User: How can a small helical binder grip a site where several positively charged arginines lie among a tyrosine, hydrophobic side chains and polar groups? The target is an XRE family transcriptional regulator from Bacillota, and the binder has 67 residues.

Target sequence: MKSTDELINDLKKQDQTSFLENETDYVQSGGAYLSKLLKEHHLQPGNLIRDLELERSYAYQILRGTRKPTRILLLRIGFYLQLSLSEFQRMLSICQRAILYPRNRFDAAIIYALEHNMSIDDLNDLLEEIGEPPLR

Starting binder: NKLEEEIEVQGDNAFFPIAMAVMAFVEEKGIELSQKEMDELLNKIMKGFMKDFKKIMRKEHGVDDDQ

Predicted complex (target, then binder):
Amino acid sequence: MKSTDELINDLKKQDQTSFLENETDYVQSGGAYLSKLLKEHHLQPGNLIRDLELERSYAYQILRGTRKPTRILLLRIGFYLQLSLSEFQRMLSICQRAILYPRNRFDAAIIYALEHNMSIDDLNDLLEEIGEPPLR
Amino acid sequence: NKLEEEIEVQGDNAFFPIAMAVMAFVEEKGIELSQKEMDELLNKIMKGFMKDFKKIMRKEHGVDDDQ
Repeated sequence: MKSTDELINDLKKQDQTSFLENETDYVQSGGAYLSKLLKEHHLQPGNLIRDLELERSYAYQILRGTRKPTRILLLRIGFYLQLSLSEFQRMLSICQRAILYPRNRFDAAIIYALEHNMSIDDLNDLLEEIGEPPLR
Repeated sequence: NKLEEEIEVQGDNAFFPIAMAVMAFVEEKGIELSQKEMDELLNKIMKGFMKDFKKIMRKEHGVDDDQ
């Protein structure tokens, strides 16, 4: 997979018909990416719906890619799947939500929780202590 | 009860490809549905599916069918 700079340089040089020939240079949709993550963790949509208490139509549309997941939902999914920080940032970026920024208090608490292997319940206690809304 | 929860999770998993097909058809036909309209459509189809799915799964587990 090319670096971002390499891909930009290629786009500057190539004619329009050639730039899409290498499918590995382009990210998949947020819904397709989330579906892939579920499969990698041996989970199906019903598990996500029940365990995160999602409205069914919302969940189906998110996984289809026709409805954009909220950032809070993505953060809950990340803890549910026990994603690393790098996996969190990739999921947020692909789903077109702000990545975790350590100078933001809420995001700093999320990063701290990940680096200290905190449960979502422990994180929610921390968020309440610092005056931020819980992930639930 | 745990059996009912398991059946519902299995029903959601089994319904997922049906939901995908419905959404794909609406998109391919160029039918413009609001989020509310899509929610109503999927929930109505899901309700019918789950009724019959639960009947099938209760028979599979040897449980008598309710009315």

Expert: It has to cover nonpolar surface while offering partners to the charged and polar groups it takes out of water. Every structure and outcome here is computed by a predictive model, not measured. Each trial is compared with the parent, the best design so far.

User: What does N13D do? The binder's N13 rests against target Q44 and hydrogen-bonds to both that residue and the G46 backbone.

Expert: It ranks worse, and the binder cannot be placed reliably. Aspartate keeps the shape but trades a hydrogen-bond donor for a charge, so this spot may prefer the neutral amide.

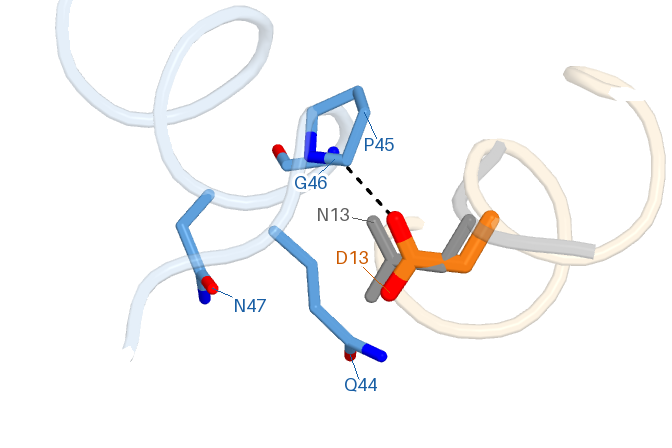
N13D beside target Q44, P45, G46 and N47, with the old side chain gray, the new one orange and target residues blue. The close-ups each come from a single predicted structure, whose polar contacts are dashed; only those that persist from model to model count as bonds in the text.

User: And F15V+E27W+Q35M? Binder F15 lies against target Y60, E27 forms a salt bridge with target R64, and Q35 leans on target R67.

Expert: Predicted binding is weaker, with no dependable pose. Losing the ring at 15 or the charge at 27 could be responsible, but the changes are not separated.

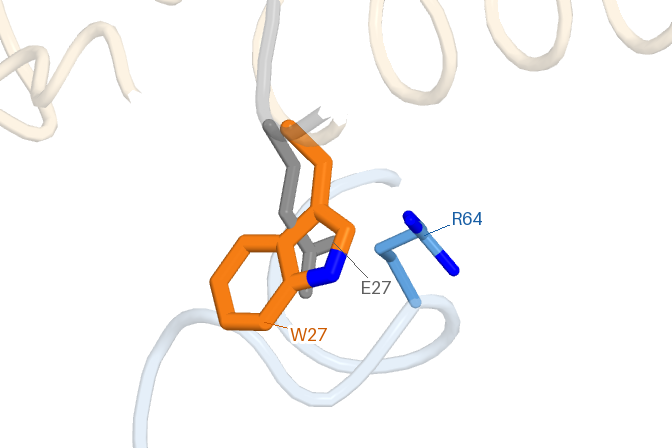
E27W near target R64, with the variant laid onto the parent's pose.

User: What about N13L+E27Q+M46Q? On the target, N13 bonds to Q44 and G46, E27 pairs with R64, and M46 rests on R56.

Expert: The design ranks worse, and its placement is uncertain. Leucine's side chain cannot hydrogen-bond and glutamine cannot form a salt bridge, so lost polar contacts are a plausible cause.

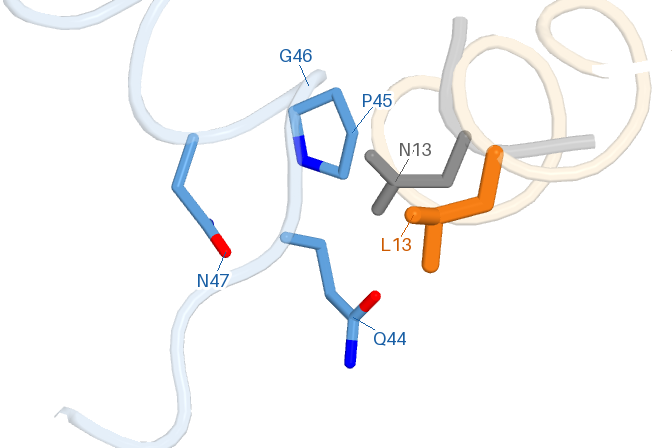
N13L beside target Q44, P45, G46 and N47.

User: How does M20Q fare? Binder M20 sits against target Y60 and R64.

Expert: Predicted binding is far stronger, and this becomes the parent. Q20, in the first helix, hydrogen-bonds to the backbone of target Y60. Glutamine has roughly methionine's reach, and its amide probably satisfies a polar group that methionine could only cover.

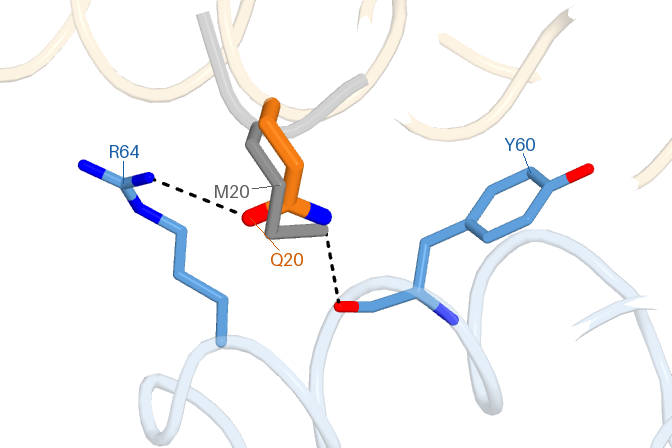
M20Q beside target Y60 and R64.

User: What happens with V9D+N13Q+A19Y? V9 touches target G46 and R50, N13 bonds to target Q44 and G46, and A19 meets target Y60.

Expert: It ranks far worse, and no trustworthy pose emerges. A charge at a packing position, a longer amide or a bulky ring in alanine's space could each spoil the first helix's fit.

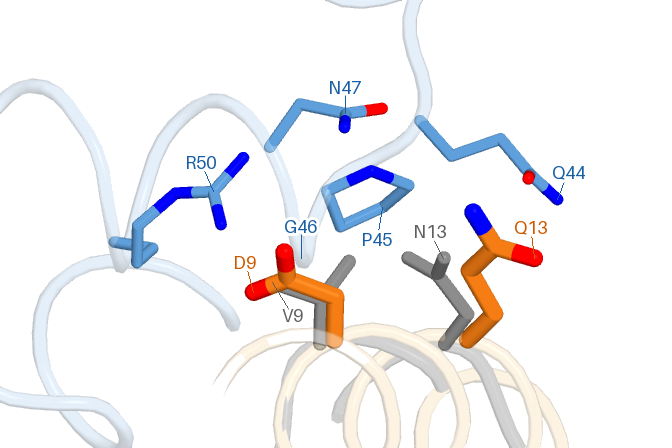
V9D and N13Q laid onto the parent's pose, near target Q44, P45, G46, N47 and R50.

User: And E5K+A24S+E27L? E5 grazes target R50, while A24 grazes target R64, the salt-bridge partner of binder E27.

Expert: The modelled interface deteriorates sharply. K5 has no lasting contact, and although S24 hydrogen-bonds to target R64, L27 hardly reaches it. Target Y60 gains a backbone-mediated bond with binder D12 but loses its bond with Q20. The new bonds apparently cannot make up for the losses.

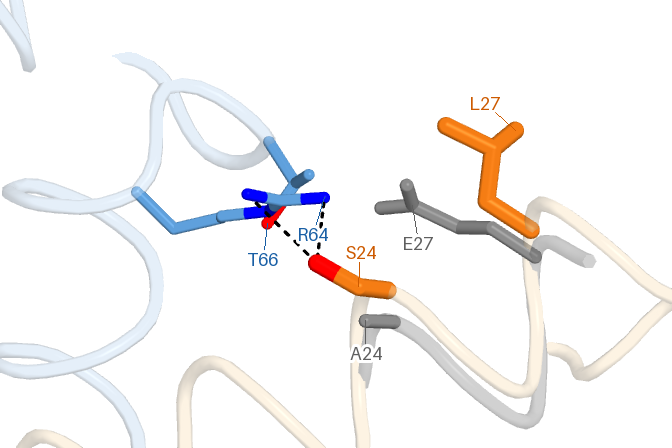
E27L and A24S near target R64 and T66.

User: What about G11A+M46Y+M50Y? Binder M46 rests on target R56, while binder G11 and M50 have no regular target contact.

Expert: This ranks better and becomes the parent. Y46, in the second helix, both lies against target R56 and hydrogen-bonds to it, while A11 and Y50 find no steady partner. Binder V9 adds contact with target N47, though R56 loses its salt bridge with binder E8 and its packing with D12. Tyrosine's ring and hydroxyl plausibly suit arginine, and alanine may steady the first helix, but the credit belongs to the set.

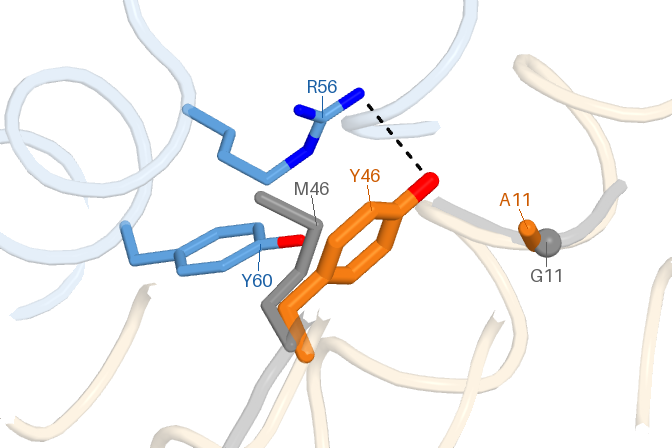
M46Y and G11A with target R56 and Y60.

User: What does K2E do? Binder K2 makes no consistent contact with the target.

Expert: Predicted binding is about the same, so the parent stays. E2 also lacks a partner, probably lying too far away for its charge to matter.

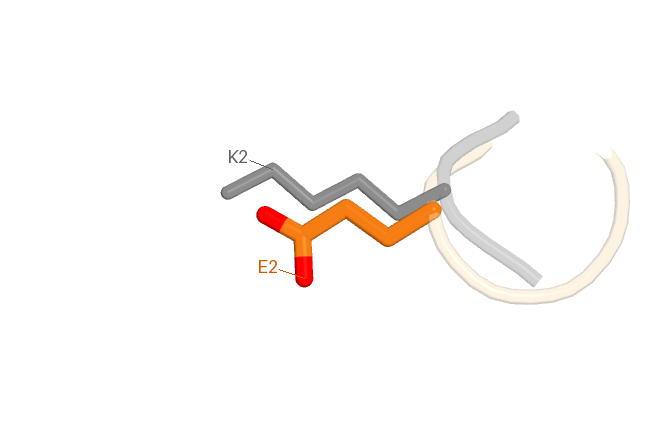
K2E, with no target residue close enough to draw.

User: And L42V+N43F+Y46E? These second-helix residues touch target S57, hydrogen-bond to target E55 and engage target R56, respectively.

Expert: The combination is predicted to diminish binding greatly, leaving the pose unresolved. Phenylalanine cannot replace asparagine's side-chain hydrogen bond, and valine and glutamate offer less packing surface, any of which may loosen this helix's hold.

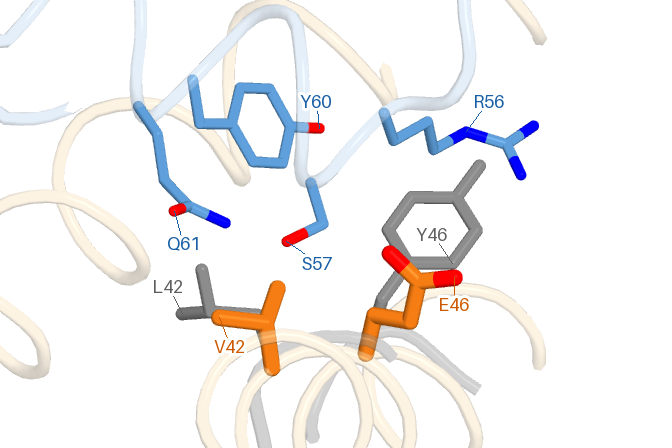
Y46E and L42V near target R56, S57, Y60 and Q61.

User: How about A14Y? Binder A14 has no steady partner on the target.

Expert: The ranking is essentially unchanged, and the parent is kept. Y14 gains no lasting contact, presumably because it points away from the site.

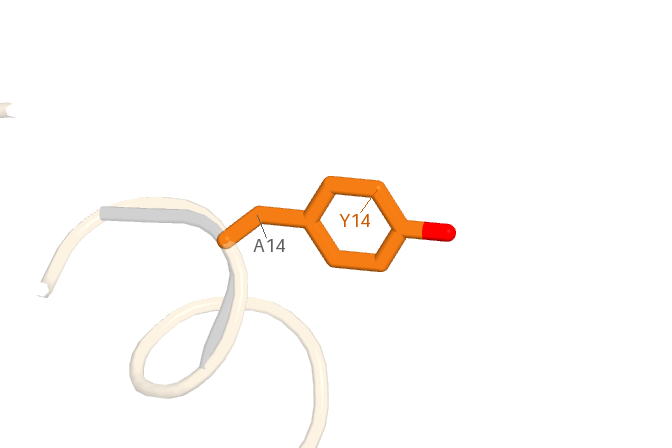
A14Y, with no target residue near enough to show.

User: What happens with Q20M+K36E+Y46R? In this parent, Q20 hydrogen-bonds to target R64 as well as the Y60 backbone. K36 has no regular contact, and Y46 engages target R56.

Expert: Predicted binding is far weaker. M20 touches the same residues without the hydrogen bonds, E36 stays unengaged, and R46 puts its positive charge against target R56. Binder E8 and Y50 pick up R56, but D12, L42 and N43 lose their links to target Y60, S57 and E55. The missing amide and charge repulsion are both likely costs.

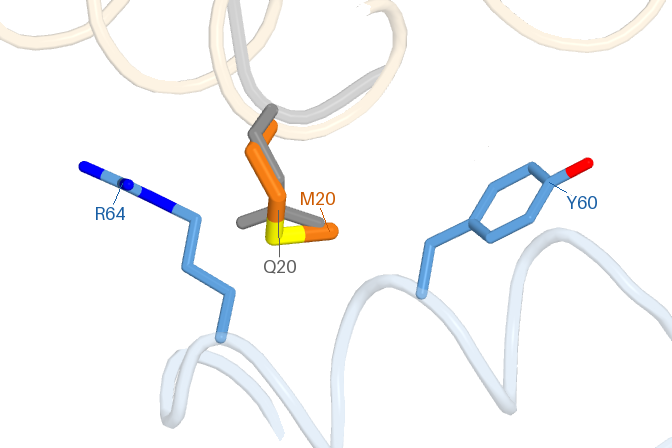
Q20M beside target Y60 and R64.

User: And D12A+F15S+A19L? D12 touches target I49, pairs with R56 and hydrogen-bonds to Y60, which binder F15 and A19 also contact.

Expert: This ranks far worse. A12 only brushes the target and S15 loses steady contact, though L19 still meets target Y60. Binder M23 also leaves Y60, and Q20 loses a bond to target R64. Removing both an acid and an aromatic neighbor probably undermines the center of the interface.

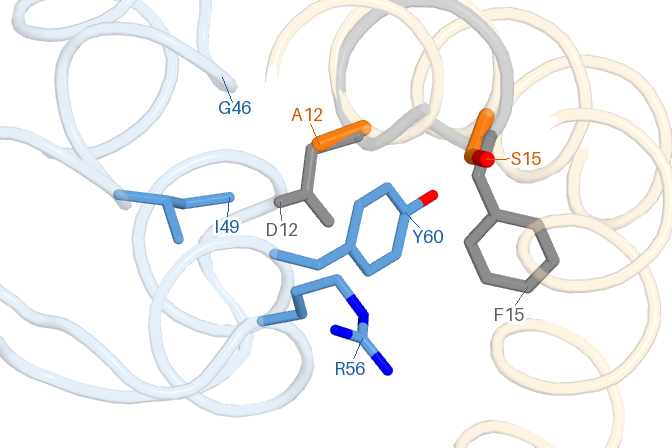
D12A and F15S near target G46, I49, R56 and Y60.

User: What about D12A+N13D+Y46N? D12 and Y46 both engage target R56, and N13 bonds to target Q44 and G46.

Expert: The modelled interface deteriorates greatly. A12 has only a backbone-mediated bond with target Y60, and N46 scarcely reaches target R56 or Y60. D13 keeps the bond to target G46 but merely touches Q44. Depriving R56 of both its acid and its tyrosine probably adds to the cost N13D shows alone.

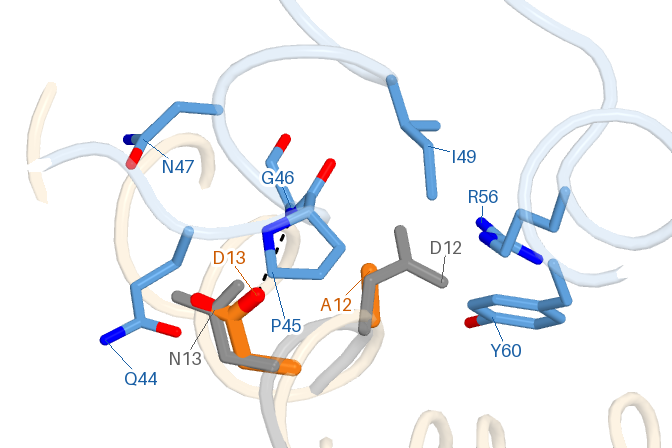
D12A and N13D among target Q44, P45, G46, N47, I49, R56 and Y60.

User: How does V9D+F16Y+D39S fare? V9 covers target G46, N47 and R50, and F16 nestles among target P45, Y60 and L63. D39 bonds to target S57 and Q61 and pairs with R67, though it sits near the like-charged E55.

Expert: It ranks far worse, without a reliable pose to inspect. The set adds polar groups at packing positions and removes a well-connected carboxylate, and either could be costly.

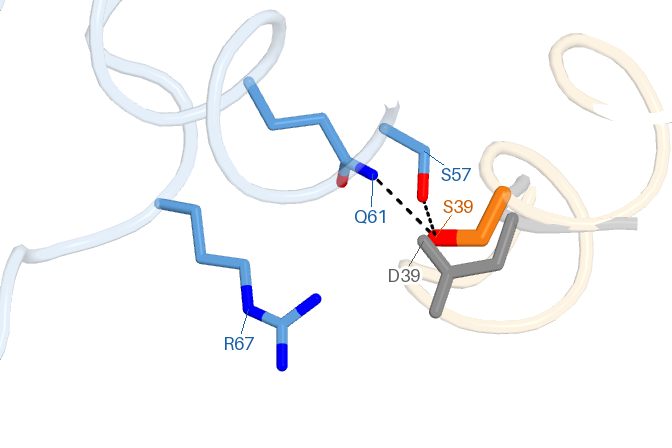
D39S near target S57, Q61 and R67.

User: And N13H+M23L+E27N? N13 bonds to target Q44 and G46, M23 spans target Y60, Q61 and R64, and E27 pairs with that arginine.

Expert: Much weaker binding is predicted. H13 keeps the bond to target G46 but not to Q44, L23 misses target Y60, and N27 has no stable contact. Binder Q20 also loses a bond to target R64. Thinner support for that arginine, along with leucine's shorter reach, may explain the drop.

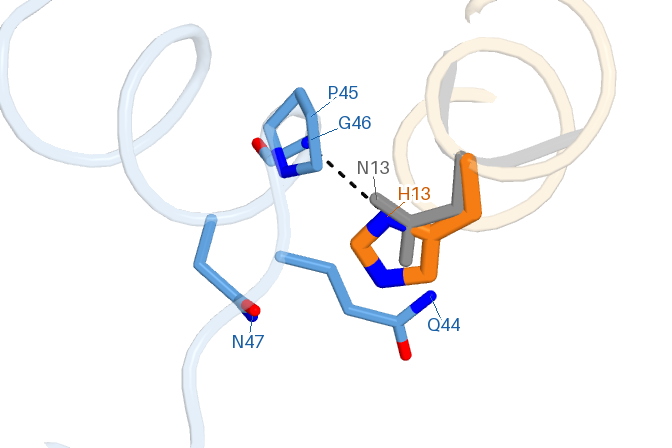
N13H beside target Q44, P45, G46 and N47.

User: What does A11G+Q20M+Y46M do? A11 has no steady contact, Q20 bonds to target Y60 and R64, and Y46 bonds to target R56.

Expert: The result ranks far worse. Both methionines pack against the target without hydrogen-bonding, and although binder E8 regains target R56, N43 loses target E55. This is the starting binder with only M50Y added, so that change alone cannot deliver the parent's advantage.

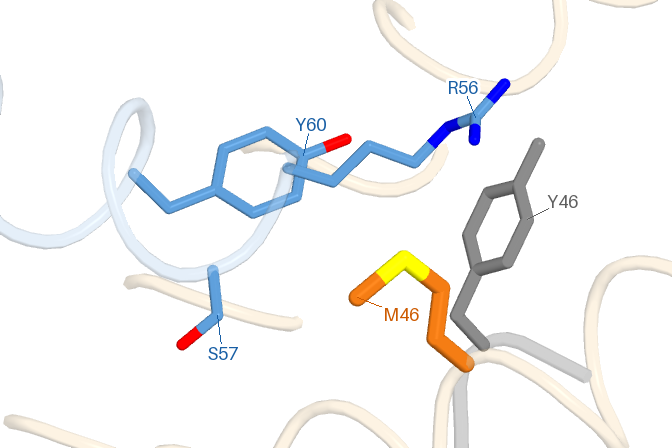
Y46M near target R56, S57 and Y60.

User: How about V63E? Binder V63 lies in a loop, with no persistent target contact.

Expert: The modelled interface holds about level, and the change is not carried forward. E63 finds no partner either, suggesting that extra negative charge does little away from the arginines.

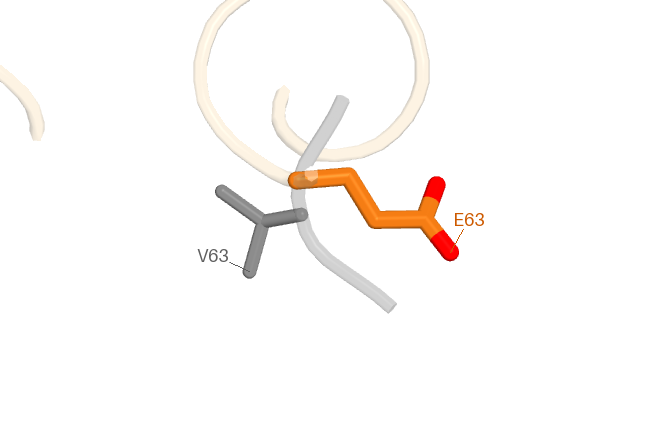
V63E, with no target residue close enough to draw.

User: And Q35D+M38F+L42A? These binder residues lean on target R67, Q61 and S57, respectively.

Expert: Together they are predicted to diminish binding sharply. D35 only skims target Q61 and R67, F38 lies against target S57 and Q61, and A42 falls out of contact. Binder M23 trades target Y60 for T66, and E5 gains a salt bridge with target R50. Shorter side chains flanking a rigid ring may fit the second helix less closely to the target.

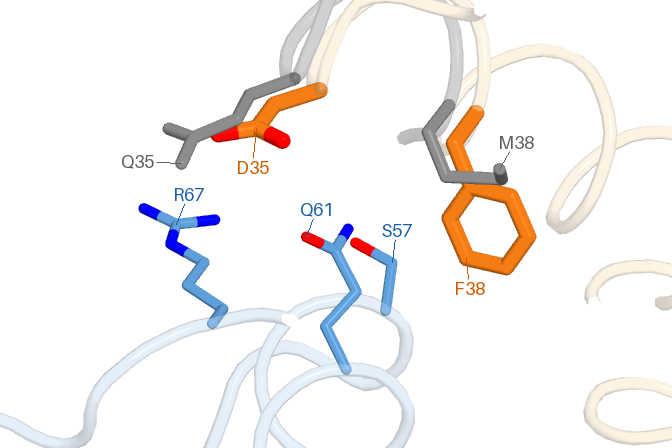
M38F and Q35D near target S57, Q61 and R67.

User: What happens with E5R+A24K+Y46E? E5 and A24 graze target R50 and R64, while Y46 rests on and bonds to target R56.

Expert: Predicted binding is far weaker. R5 forms a salt bridge with target D51, but K24 only brushes target R64, and E46 hardly touches R56 despite their opposite charges. Binder D12, Q20 and N43 lose hydrogen bonds to target Y60, R64 and E55. Glutamate may lack tyrosine's reach and flat surface, and lysine near R64 could add repulsion.

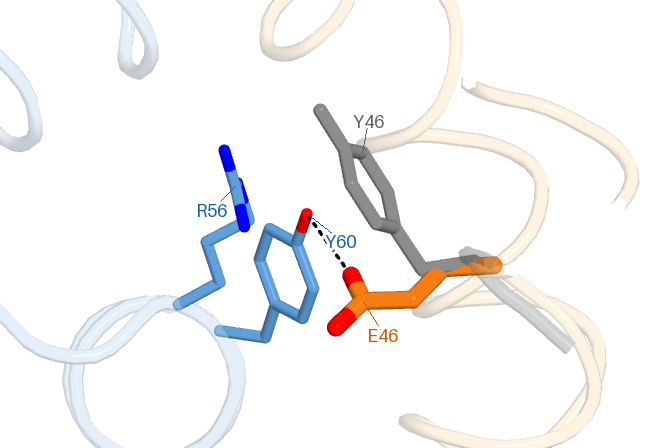
Y46E near target R56 and Y60.

User: Which design ranks best overall, and what does this target want?

Expert: The best carries G11A+M20Q+M46Y+M50Y. It ranks far better than the start, and its interface is confidently predicted.

Its sequence: NKLEEEIEVQADNAFFPIAQAVMAFVEEKGIELSQKEMDELLNKIYKGFYKDFKKIMRKEHGVDDDQ

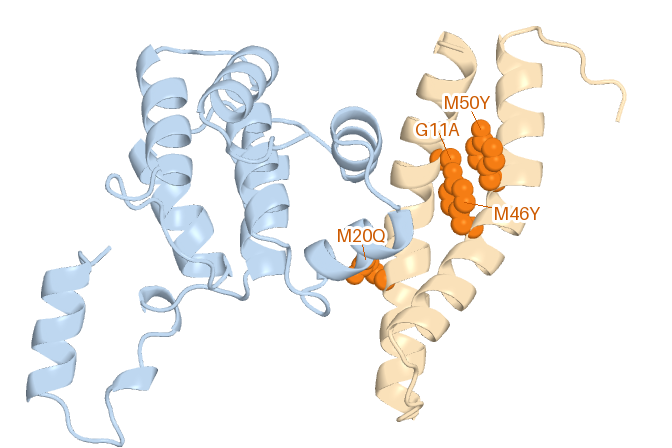
The whole final complex, with the target pale blue, the binder pale orange and side chains that differ from the start as orange spheres.

The predictions favor a nonpolar patch around target Y60, supplied by binder F15, F16, A19 and M23, with well-placed polar partners beside it. The clearest preferences come from single changes: glutamine over methionine at binder position 20, reaching the target's Y60 backbone and R64, and asparagine over aspartate at 13, reaching target Q44 and G46.

The other preferences, including that patch, rest on modelled contacts and combined changes. They favor acids at binder positions 12, 27 and 39, facing target R56, R64 and R67, and a tyrosine at 46 that can both pack and hydrogen-bond. Binder V9, M38 and L42 add hydrophobic packing, and N43 offers an amide to target E55.

The predictions disfavor sets that remove those acids, shrink the packing residues or put either charge at binder position 46. The changes at binder positions 2, 14 and 63, away from the interface, make little predicted difference.